# Nanobody mutations against a HicB-like antitoxin

The target is the HicB-like antitoxin of toxin-antitoxin system domain-containing protein from Methylomicrobium.

Target sequence: MKYVAIIEPTNKGFSAYSPDIPGYIAKGVTEESAKDALKEAISYHIEKLREVGLDIPRSYCRAETIDIAT

Starting nanobody, numbered sequentially along the chain: QVQLQESGGGLVQAGGSLRLSCAASGNTDSILSTGWYRQAPGKEREFVAGIFGLLTYYADSVKGRFTISRDNAKNTVYLQMNSLKPEDTAVYYCAADVRGASGQYWGQGTQVTVSS

Predicted starting complex, target first:
Amino acid sequence: MKYVAIIEPTNKGFSAYSPDIPGYIAKGVTEESAKDALKEAISYHIEKLREVGLDIPRSYCRAETIDIAT
Amino acid sequence: QVQLQESGGGLVQAGGSLRLSCAASGNTDSILSTGWYRQAPGKEREFVAGIFGLLTYYADSVKGRFTISRDNAKNTVYLQMNSLKPEDTAVYYCAADVRGASGQYWGQGTQVTVSS
Repeated sequence: MKYVAIIEPTNKGFSAYSPDIPGYIAKGVTEESAKDALKEAISYHIEKLREVGLDIPRSYCRAETIDIAT
Repeated sequence: QVQLQESGGGLVQAGGSLRLSCAASGNTDSILSTGWYRQAPGKEREFVAGIFGLLTYYADSVKGRFTISRDNAKNTVYLQMNSLKPEDTAVYYCAADVRGASGQYWGQGTQVTVSS
């Protein structure tokens, strides 16, 4: 299962979140560590949802770059 | 390490409302999600509601009557319980899932009693 991750620089490193899982923001000193923290949190959350018999969040979002004429 | 303290339980008549609070202290930045569970006498503990980020989840038996919310500034998760029924009588526990922990952290529980 795949979720889109958005990685943003911060003054202390990087943050990572998924548009399909709003409101949770992971942090790390590097892009990779922020992404890994997000992956770990989502994985744990999905495991807990399955334990209580609830549906997991669907993955709908796609990320693309767009060219802007300048 | 995380500590959870429930409050807001009590005796209420059927059709009434209560708001439970779960105040978290300690290493609260490590909390991934928070949930409410309840246990009535002679029954197994059951899931009531949970919150992860902005996502909220409810057991079918409470949908439309209960609302979970969070105040990050106060490190507190709330359970607003409306249209209460005698069947909602239970000890209500909050539980937190914490990064790196092998299990959930639990509060001591708060009694909710709904009289007819």

All structures and outcomes here are computed predictions of the interface, and none has experimental support.

## L32I

The first candidate replaces L32 in the binder's CDR1, which rests against target residues Y24, A41 and Y44. The mutation is predicted to be beneficial, and the candidate becomes the parent sequence.

I32 keeps Y24 and A41 but leaves Y44, while the binder's F52 shifts from target A41 to I42. Isoleucine is similarly hydrophobic but branches closer to the backbone, which may let it and F52 settle more comfortably against the helix.

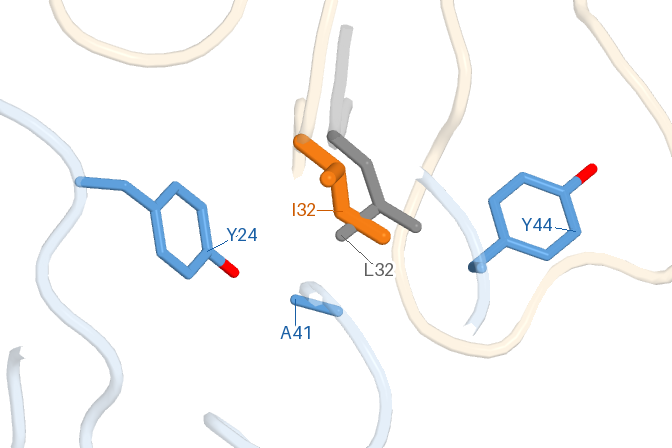
L32I beside target Y24, A41 and Y44, with the old side chain in gray, the new one in orange and target residues in blue. In every panel, a dashed line is a polar contact in that particular model; the text counts only contacts that most of the models share.

## Y57F and V98L

The binder's Y57, in CDR2, hydrogen-bonds to target H45 and packs against H45, L49 and L54. V98, in CDR3, has no consistent contact. The double mutant is expected to be a weaker binder, so the parent stays.

F57 retains H45 and L49 but loses the hydrogen bond and target L54, and L98 makes no lasting contact. New hydrogen bonds from binder D97 to target Y44 and binder Q104 to target K48 apparently fail to compensate, though this candidate cannot separate the two mutations.

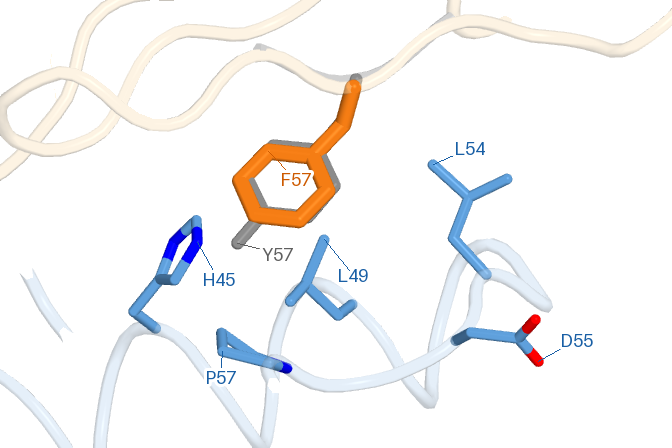
Y57F with target H45, L49, L54, D55 and P57.

## F52W and L55Y

Both positions lie in CDR2. The binder's F52 sits among target I21, Y24, I42 and H45, and its L55 touches target I21, P22 and P57. The calculation strongly disfavors the pair, and neither is kept.

No reliable bound arrangement emerges. Two larger side chains may crowd this hydrophobic patch, but either could be responsible.

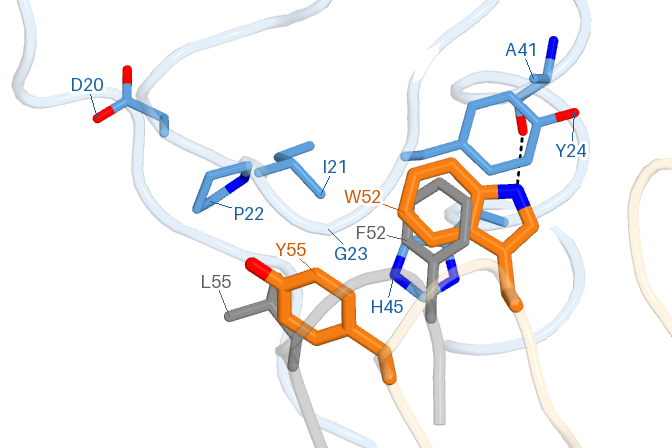
F52W and L55Y with target D20, I21, P22, G23, Y24, A41 and H45.

## D97I

In the current parent, CDR3 residue D97 forms a salt bridge with target K48. Isoleucine here is predicted to boost binding and is carried forward.

I97 lies against target Y44 and K48. An aromatic ring and the aliphatic stem of a lysine both offer nonpolar surface, and covering them plausibly makes up for the lost charge pair.

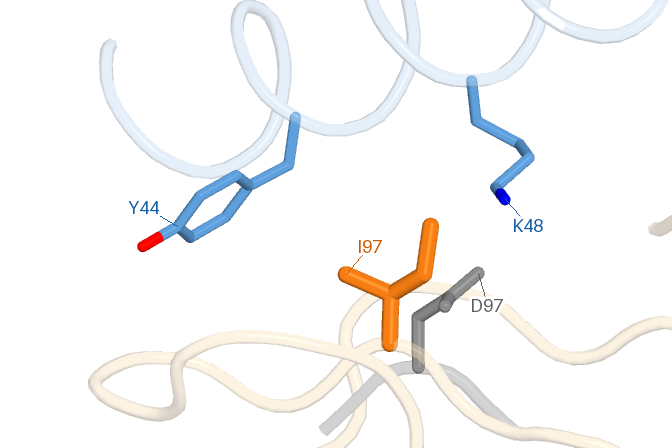
D97I with target Y44 and K48.

## Y57F

This candidate removes only the hydroxyl of binder Y57, the residue that hydrogen-bonds to target H45 and also contacts L49 and L54. The mutation is computed to be unfavorable and is dropped.

F57 again touches just H45 and L49. With this CDR2 sequence, the ring seems to gain nothing in exchange for the hydrogen bond and the contact with target L54.

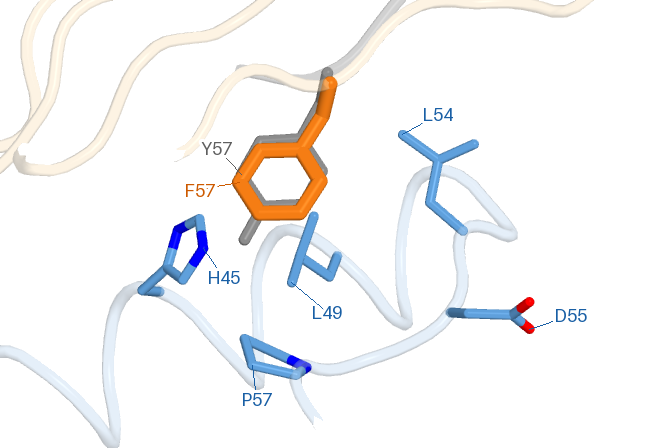
Y57F shown against target H45, L49, L54, D55 and P57.

## T56P and Y57F

Here Y57F is paired with a proline at the preceding binder position. T56 has no persistent target contact, while Y57 has its hydrogen bond to target H45 and its packing with H45, L49 and L54. The combination is favored by the calculation and becomes the parent sequence.

P56 makes no steady contact either, but F57 now reaches target H45, K48, L49 and L54, and framework residue Y37 gains a hydrogen bond to K48. Binder F47 lets go of target L54, and binder L55 of target P57. Proline is the only difference from the previous candidate, so it accounts for the reversal, perhaps by restricting the backbone and seating the ring differently. Its effect alongside tyrosine is untested.

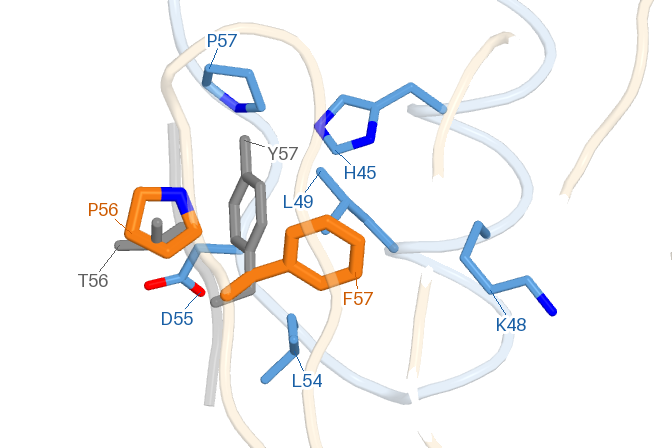
T56P and Y57F with target H45, K48, L49, L54, D55 and P57.

## F57L

The binder's F57 spans target H45, K48, L49 and L54. Leucine in its place is predicted to be highly deleterious, and F57 stays.

The complex can no longer be modelled with confidence. Hydrophobicity alone seems insufficient here, probably because a broad, flat ring covers this surface better than a smaller, branched side chain.

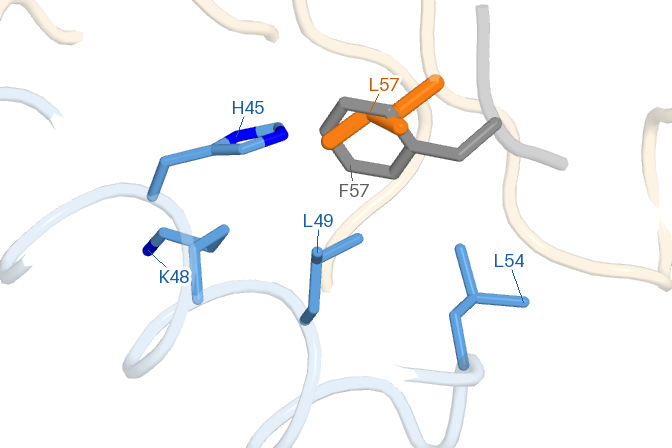
F57L with target H45, K48, L49 and L54.

## Y58S

Binder Y58, at the end of CDR2, only grazes target L54. The mutation is predicted to be neutral, leaving the parent unchanged.

S58 has the same marginal contact. Since losing a whole ring matters so little, this side chain likely contributes little to the interface.

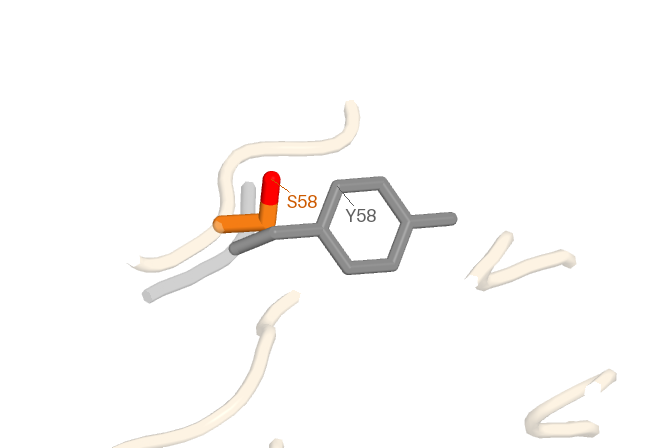
Y58S, with no target residue near enough to be drawn.

## F52H and I97V

The binder's F52 now contacts target I21, Y24, A41, I42 and H45, while I97 covers target Y44 and K48. Mutating both is predicted to diminish binding sharply, and the candidate is set aside.

The prediction yields no dependable binding mode. Histidine brings polar atoms into a largely hydrophobic site, and valine offers less surface than isoleucine. Either could contribute.

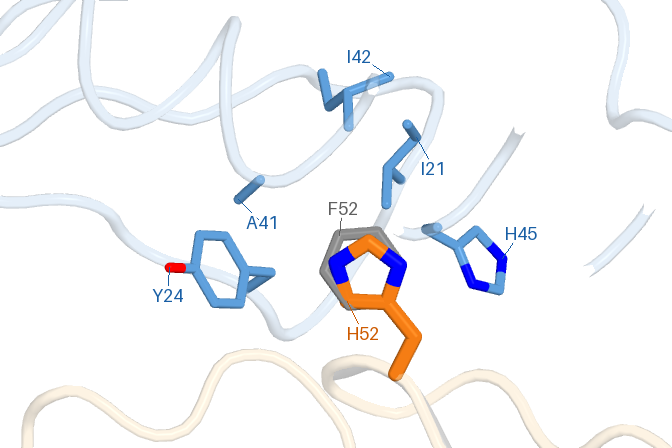
F52H overlaid on the parent's pose, with target I21, Y24, A41, I42 and H45.

## L54Q and I97D

The binder's L54, in CDR2, lies against target P22 and G23 and forms a backbone-to-backbone hydrogen bond with P22. I97, which touches target Y44 and K48, reverts to aspartate. This candidate is expected to be a stronger binder and becomes the parent sequence.

Q54 contacts G23, and the backbone hydrogen bond moves to G23 as well. D97 restores the salt bridge with K48, while binder L55 loses target P22. Glutamine may suit the exposed edge of the target loop better than leucine. Aspartate fared worse than isoleucine earlier, which points toward Q54, but the surrounding sequence has changed since then and neither mutation is isolated.

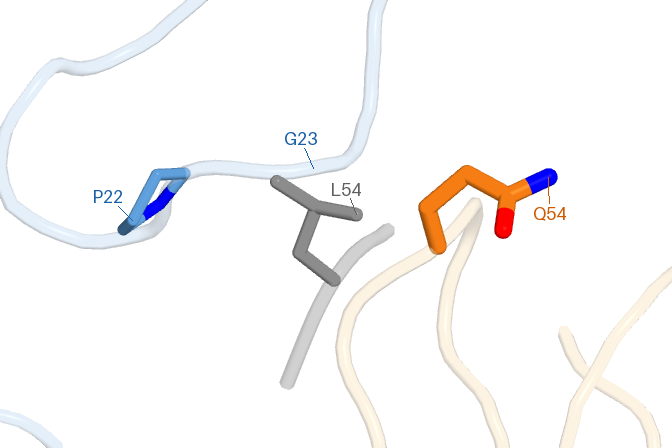
L54Q with target P22 and G23.

## L55Y

Binder L55 now packs only against target I21. Tyrosine at this position is disfavored by the calculation, so leucine is retained.

Y55 contacts target P22 instead of I21. The larger, flatter side chain probably cannot reproduce the close fit between two aliphatic residues.

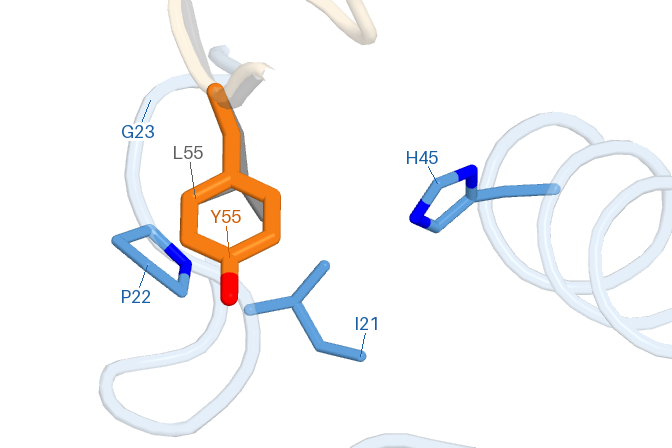
L55Y with target I21, P22, G23 and H45.

## F57S

Serine replaces the binder ring that covers target H45, K48, L49 and L54. The candidate is expected to be a much weaker binder and is not kept.

S57 merely brushes target L49 and L54. Binder L55 also loses target I21, and binder R99 loses target E40. New contacts of binder F47 with target L54 and D97 with Y44 evidently do not make up for this. As with leucine, the result suggests that position 57 needs an aromatic ring.

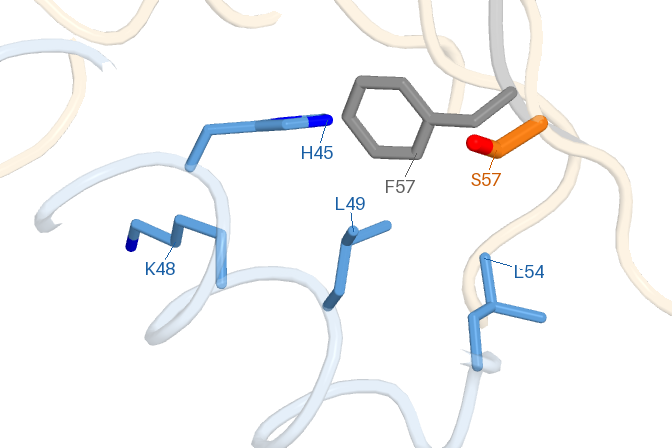
F57S with target H45, K48, L49 and L54.

## L55H

Histidine takes the place of binder L55, the residue resting on target I21. The mutation is computed to be unfavorable, and the parent stands.

H55 makes only glancing contact with target P22 and G23. Like tyrosine, it gives up I21, supporting the idea that this spot prefers an aliphatic partner.

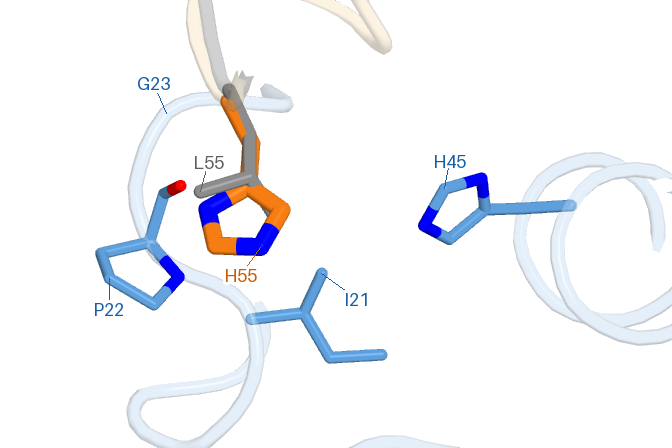
L55H with target I21, P22, G23 and H45.

## G53W and L55Y

Binder G53, in CDR2, lightly touches target G23 and Y24, and L55 contacts target I21. Together the mutations are predicted to be strongly deleterious, so both are discarded.

W53 packs against target G23 and Y24, and Y55 against P22 and H45, but binder F52 loses target I42. The setback is larger than for L55Y alone, which implicates tryptophan in this combination. Its bulk may displace CDR2 despite the added contact.

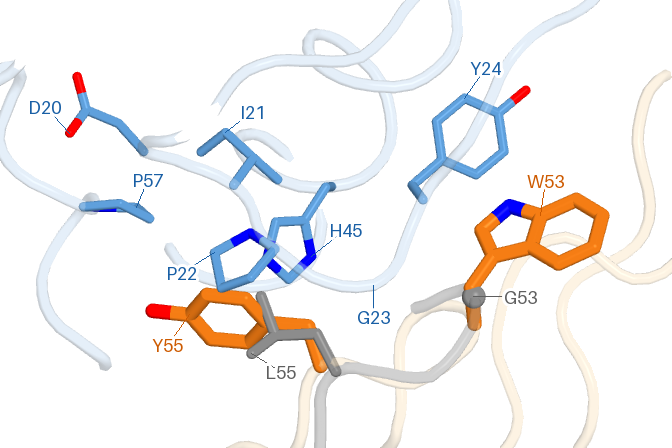
G53W and L55Y with target D20, I21, P22, G23, Y24, H45 and P57.

## D97V

Binder D97 is salt-bridged to target K48. Valine is computed to make essentially no difference, and the parent keeps aspartate.

V97 packs against target Y44, binder Q104 picks up a hydrogen bond to K48, and binder Q54 loses its packing against G23. These exchanges appear to balance. The tolerance for valine also suggests that F52H drove the earlier setback with I97V, although that candidate had a different parent.

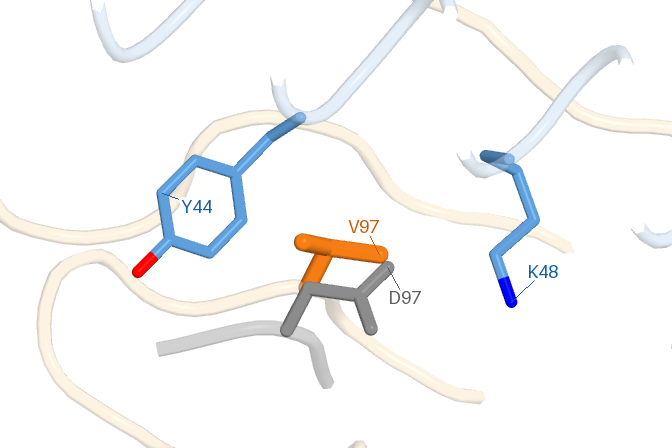
D97V with target Y44 and K48.

## G53D and L55A

Binder G53 skims target G23 and Y24, while L55 leans on target I21. The pair is computed to be very unfavorable and is not adopted.

D53 packs against G23 and Y24 and hydrogen-bonds to the backbone of target I25. A55 scarcely reaches P22 and G23, and binder F52 again loses I42. Alanine is probably too short for I21, and a side chain at 53 may shift the loop, but their effects cannot be separated.

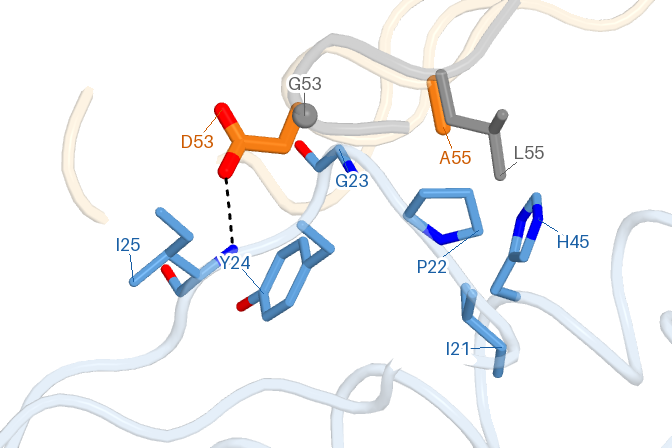
G53D and L55A with target I21, P22, G23, Y24, I25 and H45.

## What the predictions favor

The best design is the parent established by L54Q and I97D. It differs from the start by L32I, L54Q, T56P and Y57F, has a confidently modelled interface, and is expected to be a much stronger binder.

Final sequence: QVQLQESGGGLVQAGGSLRLSCAASGNTDSIISTGWYRQAPGKEREFVAGIFGQLPFYADSVKGRFTISRDNAKNTVYLQMNSLKPEDTAVYYCAADVRGASGQYWGQGTQVTVSS

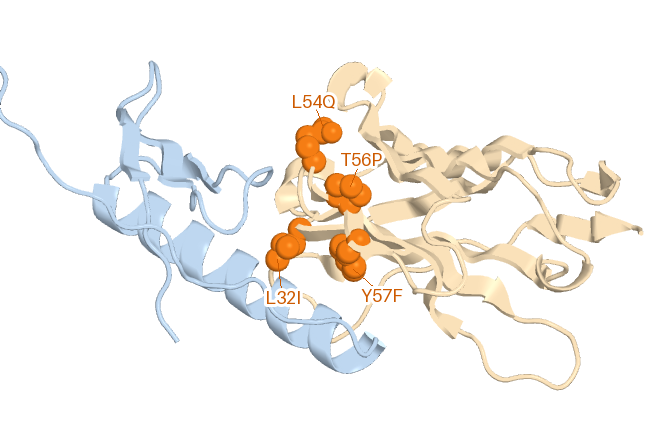
The final complex, with the target in pale blue, the binder in pale orange and side chains that differ from the start as orange spheres.

The predictions favor two aromatic anchors in CDR2. Binder F52 sits between the target loop at I21 and Y24 and the helix at A41, I42 and H45. Binder F57 covers target H45, K48, L49 and L54, and is preferred to tyrosine only when it arrives with P56. Nonpolar side chains surround these anchors: binder I32 on target A41 and Y44, L55 on I21, and framework F47 on V52.

Polar groups fit at the edges. Binder Q54 makes a backbone hydrogen bond with target G23, R99 lies against target E40, and Y37 and D97 engage target K48. Position 97 accepts either an acid that pairs with K48 or a branched hydrophobic residue that covers Y44, and position 58 tolerates serine.

The calculations argue against smaller, nonaromatic residues at binder position 57 and against tyrosine or histidine at 55. They also suggest keeping F52 and G53, since every candidate that alters either is predicted to bind much more weakly, although each of those carries a second mutation.